# A nanobody against ribosomal RNA small subunit methyltransferase E

The target is ribosomal RNA small subunit methyltransferase E: MYSVSTRSLMRRFFTPQITFTHSSADLPRDVAHHISTVLRLRTDDRIVLCDGRGGCAECRIDEISPKRCRVTRLRHWLEQETALPVTLIQGLPHSDKLDLILQKTTELGVQQVRPVRCQRCQYPIAPAKAARKLERWQKIVTEAARQSERSWLPEVAALCSFEEALQHCDADVKLVLWEQADQPLQRVLPEISPDRVAVVVGPEGGLAQEEVALAVEHGFVAVGLGPRILRTETAGMALMAILQYQYGDLNRIPREQIVSE

The starting nanobody, numbered sequentially along its chain, is: EVQLVESGGGLVQPGGSLRLSCAASGFTFSSYEMHWVRQAPGKGLEWIGRINKRGFTDYAPSLKSLVTISRDNSKNTLYLQMNSLRAEDTATYYCVRGGTGYDDRIYDHWGQGTTVTVSS

Predicted starting complex, target first:
Amino acid sequence: MYSVSTRSLMRRFFTPQITFTHSSADLPRDVAHHISTVLRLRTDDRIVLCDGRGGCAECRIDEISPKRCRVTRLRHWLEQETALPVTLIQGLPHSDKLDLILQKTTELGVQQVRPVRCQRCQYPIAPAKAARKLERWQKIVTEAARQSERSWLPEVAALCSFEEALQHCDADVKLVLWEQADQPLQRVLPEISPDRVAVVVGPEGGLAQEEVALAVEHGFVAVGLGPRILRTETAGMALMAILQYQYGDLNRIPREQIVSE
Amino acid sequence: EVQLVESGGGLVQPGGSLRLSCAASGFTFSSYEMHWVRQAPGKGLEWIGRINKRGFTDYAPSLKSLVTISRDNSKNTLYLQMNSLRAEDTATYYCVRGGTGYDDRIYDHWGQGTTVTVSS
Repeated sequence: MYSVSTRSLMRRFFTPQITFTHSSADLPRDVAHHISTVLRLRTDDRIVLCDGRGGCAECRIDEISPKRCRVTRLRHWLEQETALPVTLIQGLPHSDKLDLILQKTTELGVQQVRPVRCQRCQYPIAPAKAARKLERWQKIVTEAARQSERSWLPEVAALCSFEEALQHCDADVKLVLWEQADQPLQRVLPEISPDRVAVVVGPEGGLAQEEVALAVEHGFVAVGLGPRILRTETAGMALMAILQYQYGDLNRIPREQIVSE
Repeated sequence: EVQLVESGGGLVQPGGSLRLSCAASGFTFSSYEMHWVRQAPGKGLEWIGRINKRGFTDYAPSLKSLVTISRDNSKNTLYLQMNSLRAEDTATYYCVRGGTGYDDRIYDHWGQGTTVTVSS
């Protein structure tokens, strides 16, 4: 029923804080360079600019060079986030695995990923490097969101301790995935969709019993996923898919939104 | 027919506070997630925050310390409390109903907006 072809065919970019004067605007230099040099778009091509919170504008390129891109806004709309709000509290794994987790959970609709230091983490990050790592992680999420055509940009939270993450968790369903749990996920998931879900997944070495006990003290329920040992990246992705199918948007057929200017 | 009517806008000095209201009619208000959206002059639509059917709220990160969304289902009214207002908060503010059905990425009903001007 809905026209999907026109929106899904245009390239999307995250470009916050663009001011249009009489429907015209210059894009930031780094965006202009990417559009002209990497993507090789030309005058009269159409693009979609997204602010990361659902705000979207279809624009026509009026002028373009490696240092400048001027566009005319043809129309704008706001897209609603359809994914279930899920926070993934992820025991910090090897960098390659965290990259994959960020990419794939973004595709699956995660709202926030919080990496945490756990007892069995083998790849610590020095405090002096934490801010630069966060910037890199957010870039990975931004590109994954762009490629999967999300208009709502998920957040990567600052690395913190396991206990701090539990203390600051704001969710009405809280799950900790643990291979020694005696409850299957099905037993714990409520029939009525929760407002927010938080999920803890350990690093490669898993969670210590003391860490699971601490999570339980903070309202988390320990659950298992089937009879096989899952790698940490597999566990996070699988649980995200199940939650988004049960309560989120993986059980839906997308419809394109068209709004007037 | 679905109607959303915003009120409470006007001129306010920097540092001031303002409470906007949105009167809803023509649908079961308590069954819908409601949103506030604004558009400053020359800018695109900016999502401010939402409140779901059960009262859970979520806000744009840059605004979460400055705004509070509430609803009164008995009065079919949505509220936006804004504090410590700045010139950059000058905008038209819209009350928006969240979509439903197969694909609820669509914000299907919008109010006409109420204008807030932050100026000395």

All structures and binding outcomes described here come from a predictive model, and none has been measured.

## CDR2, CDR3 and the target's charged residues

Trial 1 applies R54M+Y102Q+R105K to the starting design, and predicted affinity is much lower. Originally, R54 in CDR2 forms a salt bridge with target D195. In CDR3, Y102 grazes target R252, while R105 rests on target T82 and shares a backbone hydrogen bond with target Q80. The variant cannot be placed reliably. Methionine cannot keep the salt bridge, which may contribute, but the three effects cannot be separated.

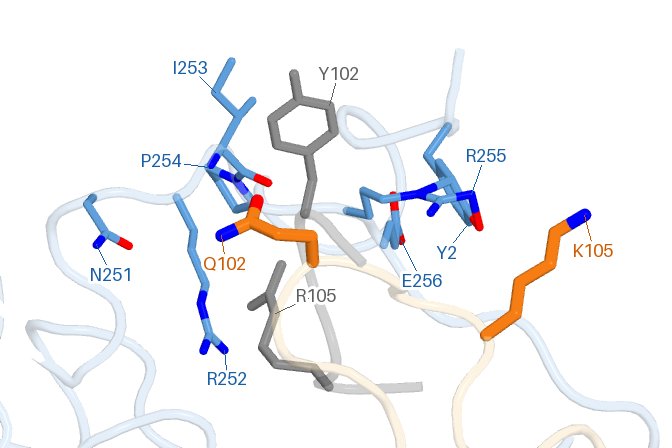
R105K and Y102Q are overlaid on the earlier pose near target R252 and R255, with old side chains gray, new ones orange and target residues blue. These views use one predicted model apiece and draw its polar contacts as dashes; the description keeps to bonds found in a majority of the models.

Trial 2 makes T100D in CDR3, and the predicted effect is strongly negative. T100 has no lasting contact with the target, and the model finds no convincing placement once this small neutral residue becomes an acid. The contacts do not explain the loss.

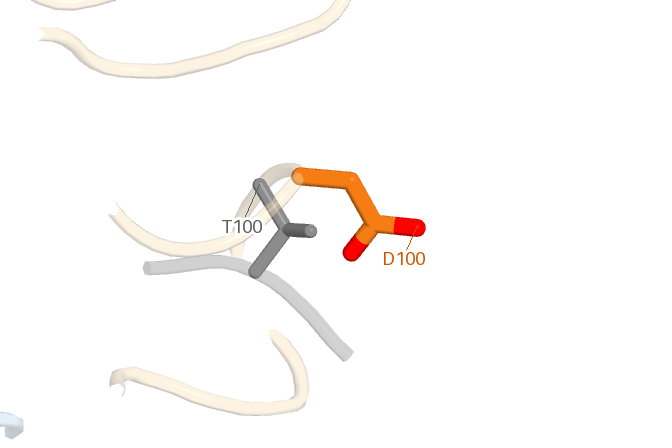
T100D is shown with no target residue near enough to draw.

In trial 3, D103G in the same loop is predicted to be very damaging. D103 lies against target R255, whereas the glycine variant has no dependable binding geometry. Glycine removes the side chain and frees the backbone, and either change could unsettle the loop as it sits in the starting design.

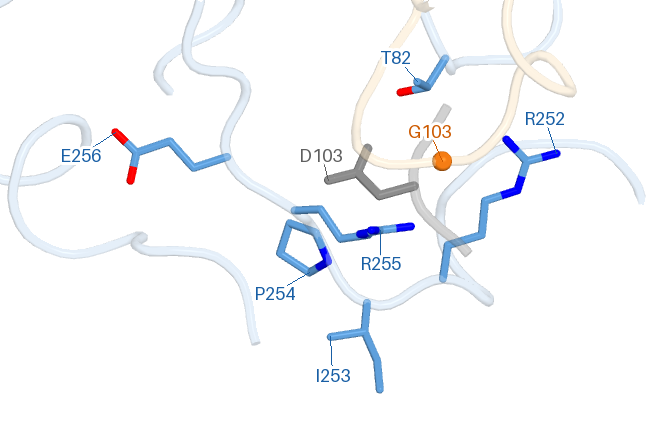
D103G is overlaid on the earlier pose beside target T82, R252 and R255.

## CDR1 and CDR3 around target L78 and Q80

Trial 4 introduces H35N in CDR1, and the modelled interface improves greatly. H35 forms a hydrogen bond with target Q80, while the smaller N35 makes no persistent target contact. Elsewhere, binder Y107 gains a backbone-to-backbone hydrogen bond with target L78. Removing the imidazole ring may let CDR3 settle against this target strand, an adjustment apparently worth more than the direct bond. H35N is carried forward in the best design so far.

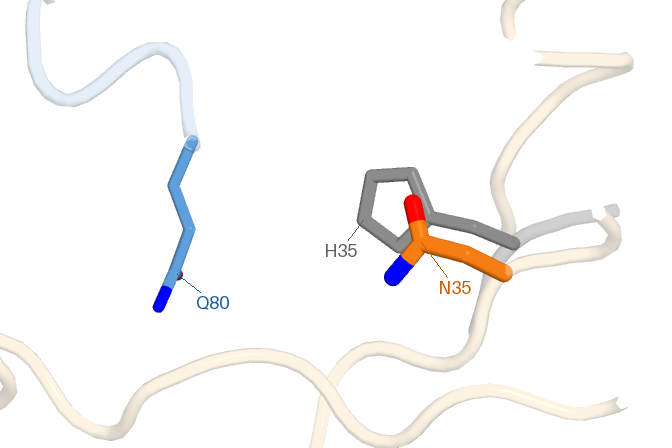
H35N is shown with target Q80.

With Y107L in CDR3, trial 5 gives a much lower predicted affinity than the H35N design. Y107 lies along target L78, E79 and Q80. Leucine keeps the backbone bond to L78 and still touches L78 and Q80, but loses E79, and binder framework residue V37 also parts from target L78. In this pose, the shorter, branched side chain seems to cover the strand less well than a flat ring.

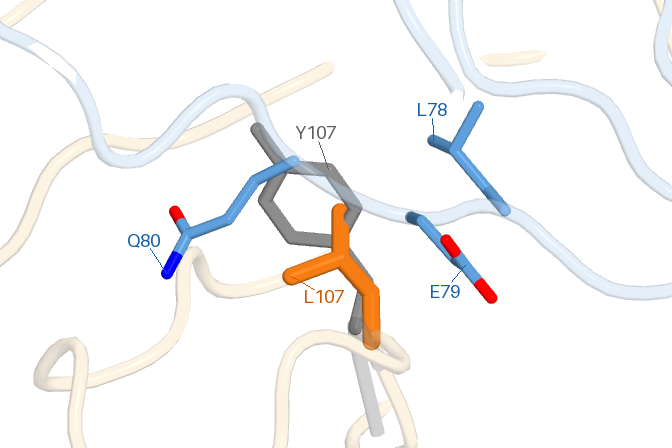
Y107L is shown alongside target L78, E79 and Q80.

Trial 6 puts Y107W at the same position, and the modelled interface deteriorates sharply. Tyrosine's contacts along target L78 to Q80 give way to a complex that cannot be modelled with confidence. An aromatic ring alone is evidently not enough, and the larger indole may not fit the available space.

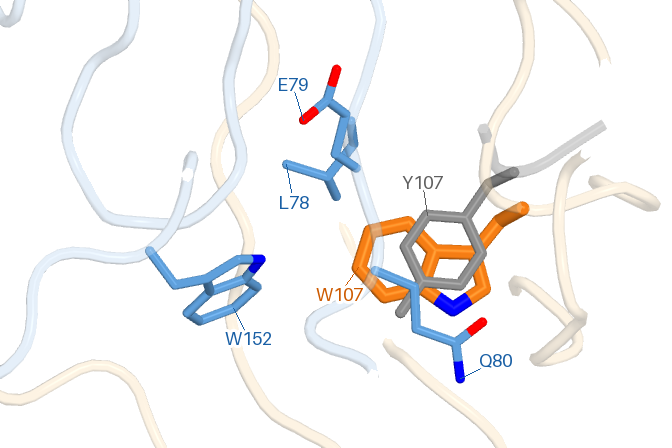
Y107W appears with target L78, E79, Q80 and W152.

## The loops facing target Q80, R196 and R252

In trial 7, the CDR3 mutation D103N is predicted to be very harmful. In the H35N design, D103 has no stable partner on the target, and the asparagine variant yields no trustworthy placement. The mutation removes a charge while roughly preserving shape, but no direct contact accounts for so large an effect.

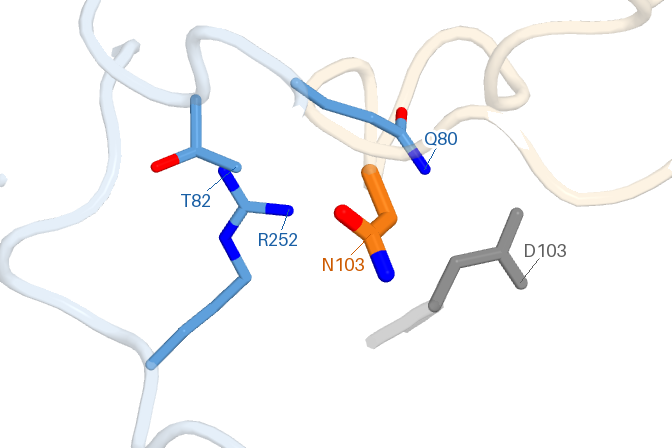
D103N is superimposed on the earlier pose near target Q80, T82 and R252.

Trial 8 combines F56A+G98Y+R105T, with a strongly negative predicted effect. F56 in CDR2 rests against target D195 and R196, and G98 in CDR3 just reaches target Q80. R105 bonds to the backbone of Q80 and forms a salt bridge with target E79, although it also sits near the like charge of target R12. The variant's position is unresolved. Losing a ring, adding bulk at a glycine and removing a charge are all plausible causes, and none is isolated.

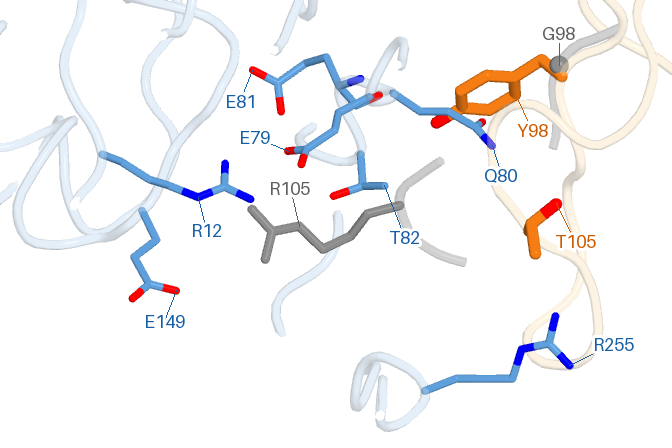
R105T and G98Y are overlaid on the earlier pose among target R12, E79, Q80 and T82.

Trial 9 makes D104N in CDR3, and predicted affinity is far lower. D104 has a salt bridge with target R255 and a backbone hydrogen bond to target Q80, while N104 holds no consistent contact. The nanobody shifts: its K53 and R54 gain salt bridges with target D195 and D170, respectively, but its K43 leaves target T19 and R73, and its L45 leaves target W77. The carboxylate probably helps anchor CDR3 beside the target's arginines, and the new ion pairs do not appear to compensate.

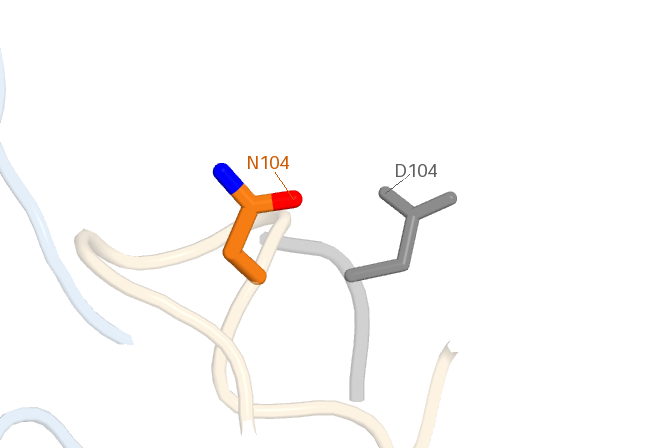
D104N is shown with the old binder laid onto the new pose and no target residue close enough to draw.

Under G99Q+G101Y+I106L, all in CDR3, the modelled interface of trial 10 deteriorates severely. Beforehand, G99 and G101 make backbone hydrogen bonds to target Q80 and R252, respectively, and I106 leans on target W77. Afterwards, no credible arrangement emerges. Replacing glycines can restrict a loop's turns, and leucine branches differently from isoleucine, but the loss cannot be assigned to any one mutation.

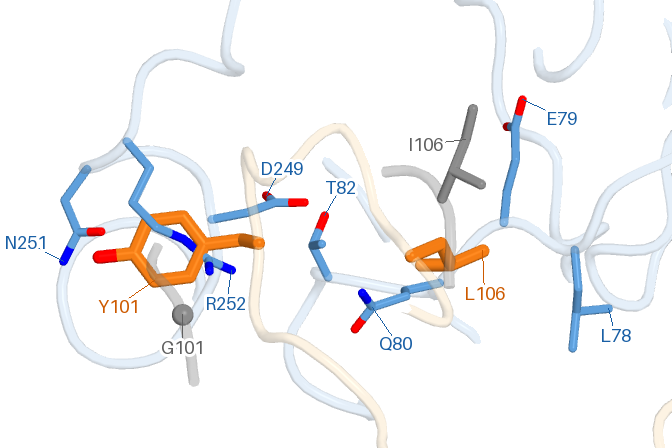
I106L and G101Y are superimposed on the earlier pose near target L78, Q80 and R252.

## CDR2 beside target D195

Trial 11 tests F56K, which is predicted to be highly damaging. The phenyl ring of F56 lies against target D195 and R196, and the lysine variant has no well-defined place on the target. Lysine could in principle pair with the aspartate, but it would also bring a positive charge near the arginine. This patch seems to prefer a broad, uncharged surface.

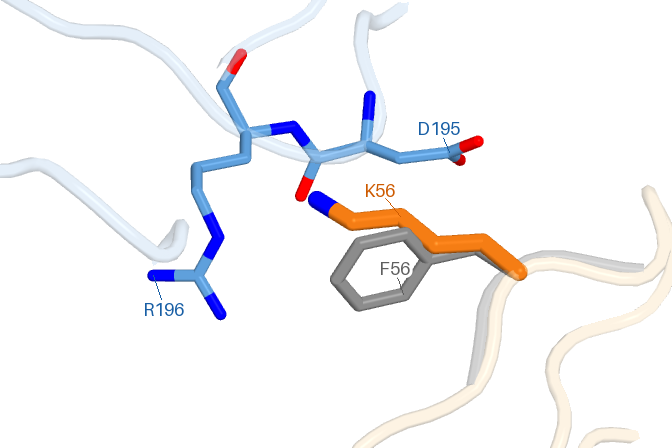
F56K is overlaid on the earlier pose next to target D195 and R196.

Trial 12 tests N52G, and predicted affinity is higher. N52 forms a hydrogen bond with target D195, which glycine only brushes. However, neighbouring K53 gains hydrogen bonds to target D195 and the backbone of target S193. In the framework, G42 takes over from K43 in bonding to target R73, while K43 loses target T19 and W47 loses target L78. Removing the side chain may let CDR2 adopt a more complementary shape. The best design so far now carries H35N+N52G.

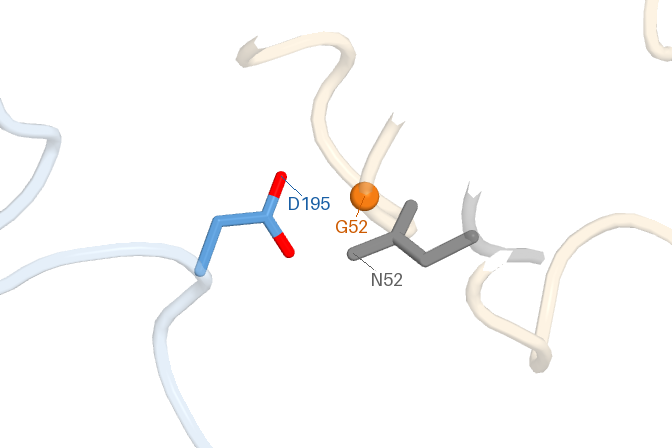
N52G is shown beside target D195.

## CDR3 between target L78 and R252

In trial 13, G101W is predicted to be tolerated, with essentially no change in affinity. G101 has no regular target contact in the H35N+N52G design. Tryptophan settles against target R252, but binder D104 loses both its packing and its salt bridge with that arginine. One interaction appears to substitute for the other, and the mutation is not carried forward.

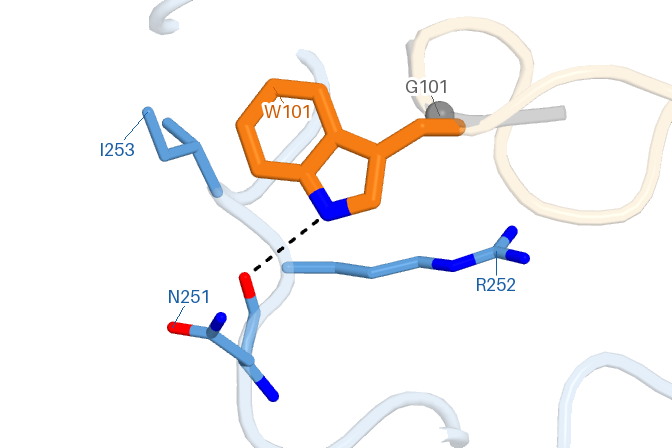
G101W appears with target N251, R252 and I253.

Trial 14 applies Y107L to the H35N+N52G design, and the predicted effect is negative. Leucine preserves tyrosine's contacts with target L78 and Q80 and adds a backbone hydrogen bond with L78, while binder Y102 gains contact with target R252. Against this, binder G42 and K53 lose their bonds to target R73 and S193, and binder L45 separates from target L78. The cost seems to lie in these more distant adjustments.

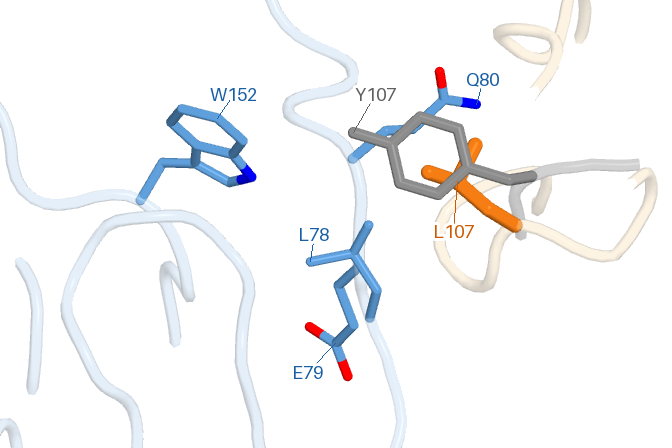
Y107L is shown with target L78, E79, Q80 and W152.

Trial 15 brings together F56N+D104I+R105I, and the modelled interface deteriorates drastically. In the best design so far, F56 of CDR2 covers target D170, A171, D172 and D195. D104 and R105 form salt bridges with target R252 and E79, respectively, and both make backbone hydrogen bonds to target Q80. The model cannot settle on a placement for the variant. Isoleucine can sustain neither ion pair and asparagine offers less surface than phenylalanine, so several losses probably add up.

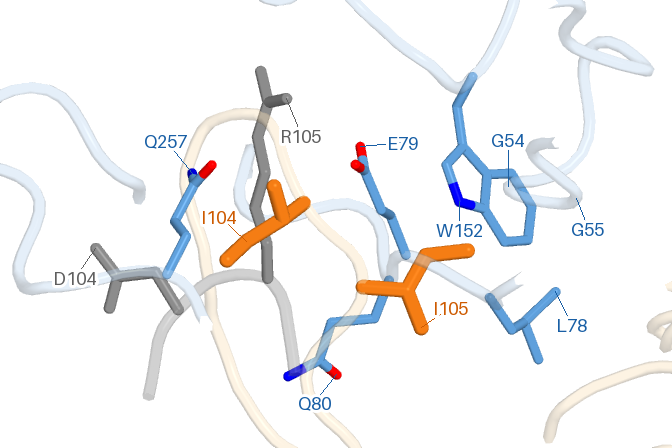
R105I and D104I are overlaid on the earlier pose near target L78, E79, Q80 and W152.

Trial 16 combines T100D+D103G+Y107L, and the set is predicted to be advantageous. T100 has no steady partner, whereas D100 lightly touches target I192. Position 103 trades a glancing contact with target Q80 for one with target R252. L107 gives up tyrosine's contact with target L78 but stays against Q80 and makes a backbone hydrogen bond to it.

The nanobody also shifts, so that framework residues G42 and G44 gain backbone hydrogen bonds with target F20 and Q17, and K43 meets target I18. Binder L45 loses target W77, R54 stops packing against target D195, and G99 loses its bond to target Q80. Each mutation is predicted to be harmful alone in an earlier trial, so they may jointly suit the new pose. None can take the credit, and H35N+N52G, absent when T100D and D103G are tried singly, may also matter. All three are kept.

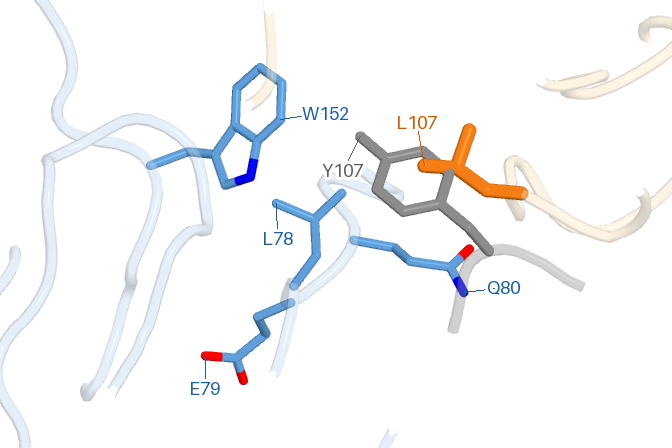
Y107L is drawn beside target L78, E79, Q80 and W152.

## The interface as a whole

The best design overall carries H35N+N52G+T100D+D103G+Y107L. Its interface is modelled with confidence, and its predicted affinity is much higher than that of the starting design.

Its sequence is: EVQLVESGGGLVQPGGSLRLSCAASGFTFSSYEMNWVRQAPGKGLEWIGRIGKRGFTDYAPSLKSLVTISRDNSKNTLYLQMNSLRAEDTATYYCVRGGDGYGDRILDHWGQGTTVTVSS

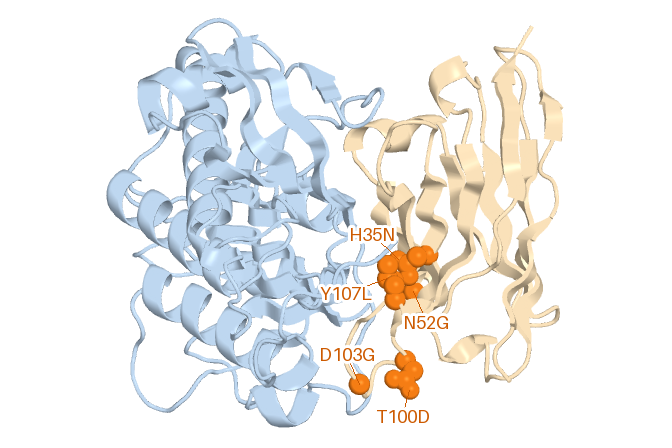
The final complex is shown with the target pale blue, the binder pale orange and side chains that differ from the start as orange spheres.

The predictions favor a binder that uses its framework as well as its loops. Hydrophobic V37, L45 and W110 gather around target L78, W47 lies against target R53 and W152, and the backbone from G42 to L45 bonds to target Q17 and F20. These positions are never mutated, so their importance is inferred from contacts alone.

In CDR2, the predictions favor glycine at 52 and phenylalanine at 56, where lysine is strongly disfavored. Residues 53 to 56 all make backbone hydrogen bonds to target D195, and the positive K53 adds a salt bridge. In CDR1, asparagine is preferred to histidine at 35. At both 35 and 52, the smaller residue does better despite giving up a direct hydrogen bond.

In CDR3, the predictions favor an acid at 104, facing target R252, and argue against neutralizing it. R105, which finally rests on target T82 and P85, is reasonable to retain, although it is only ever replaced alongside other mutations. Position 107 suits a side chain that lies against target Q80: tyrosine in the earlier poses, or leucine when accompanied by D100 and G103. The modelled results advise against tryptophan at 107, and against introducing T100D, D103G or Y107L without the other two.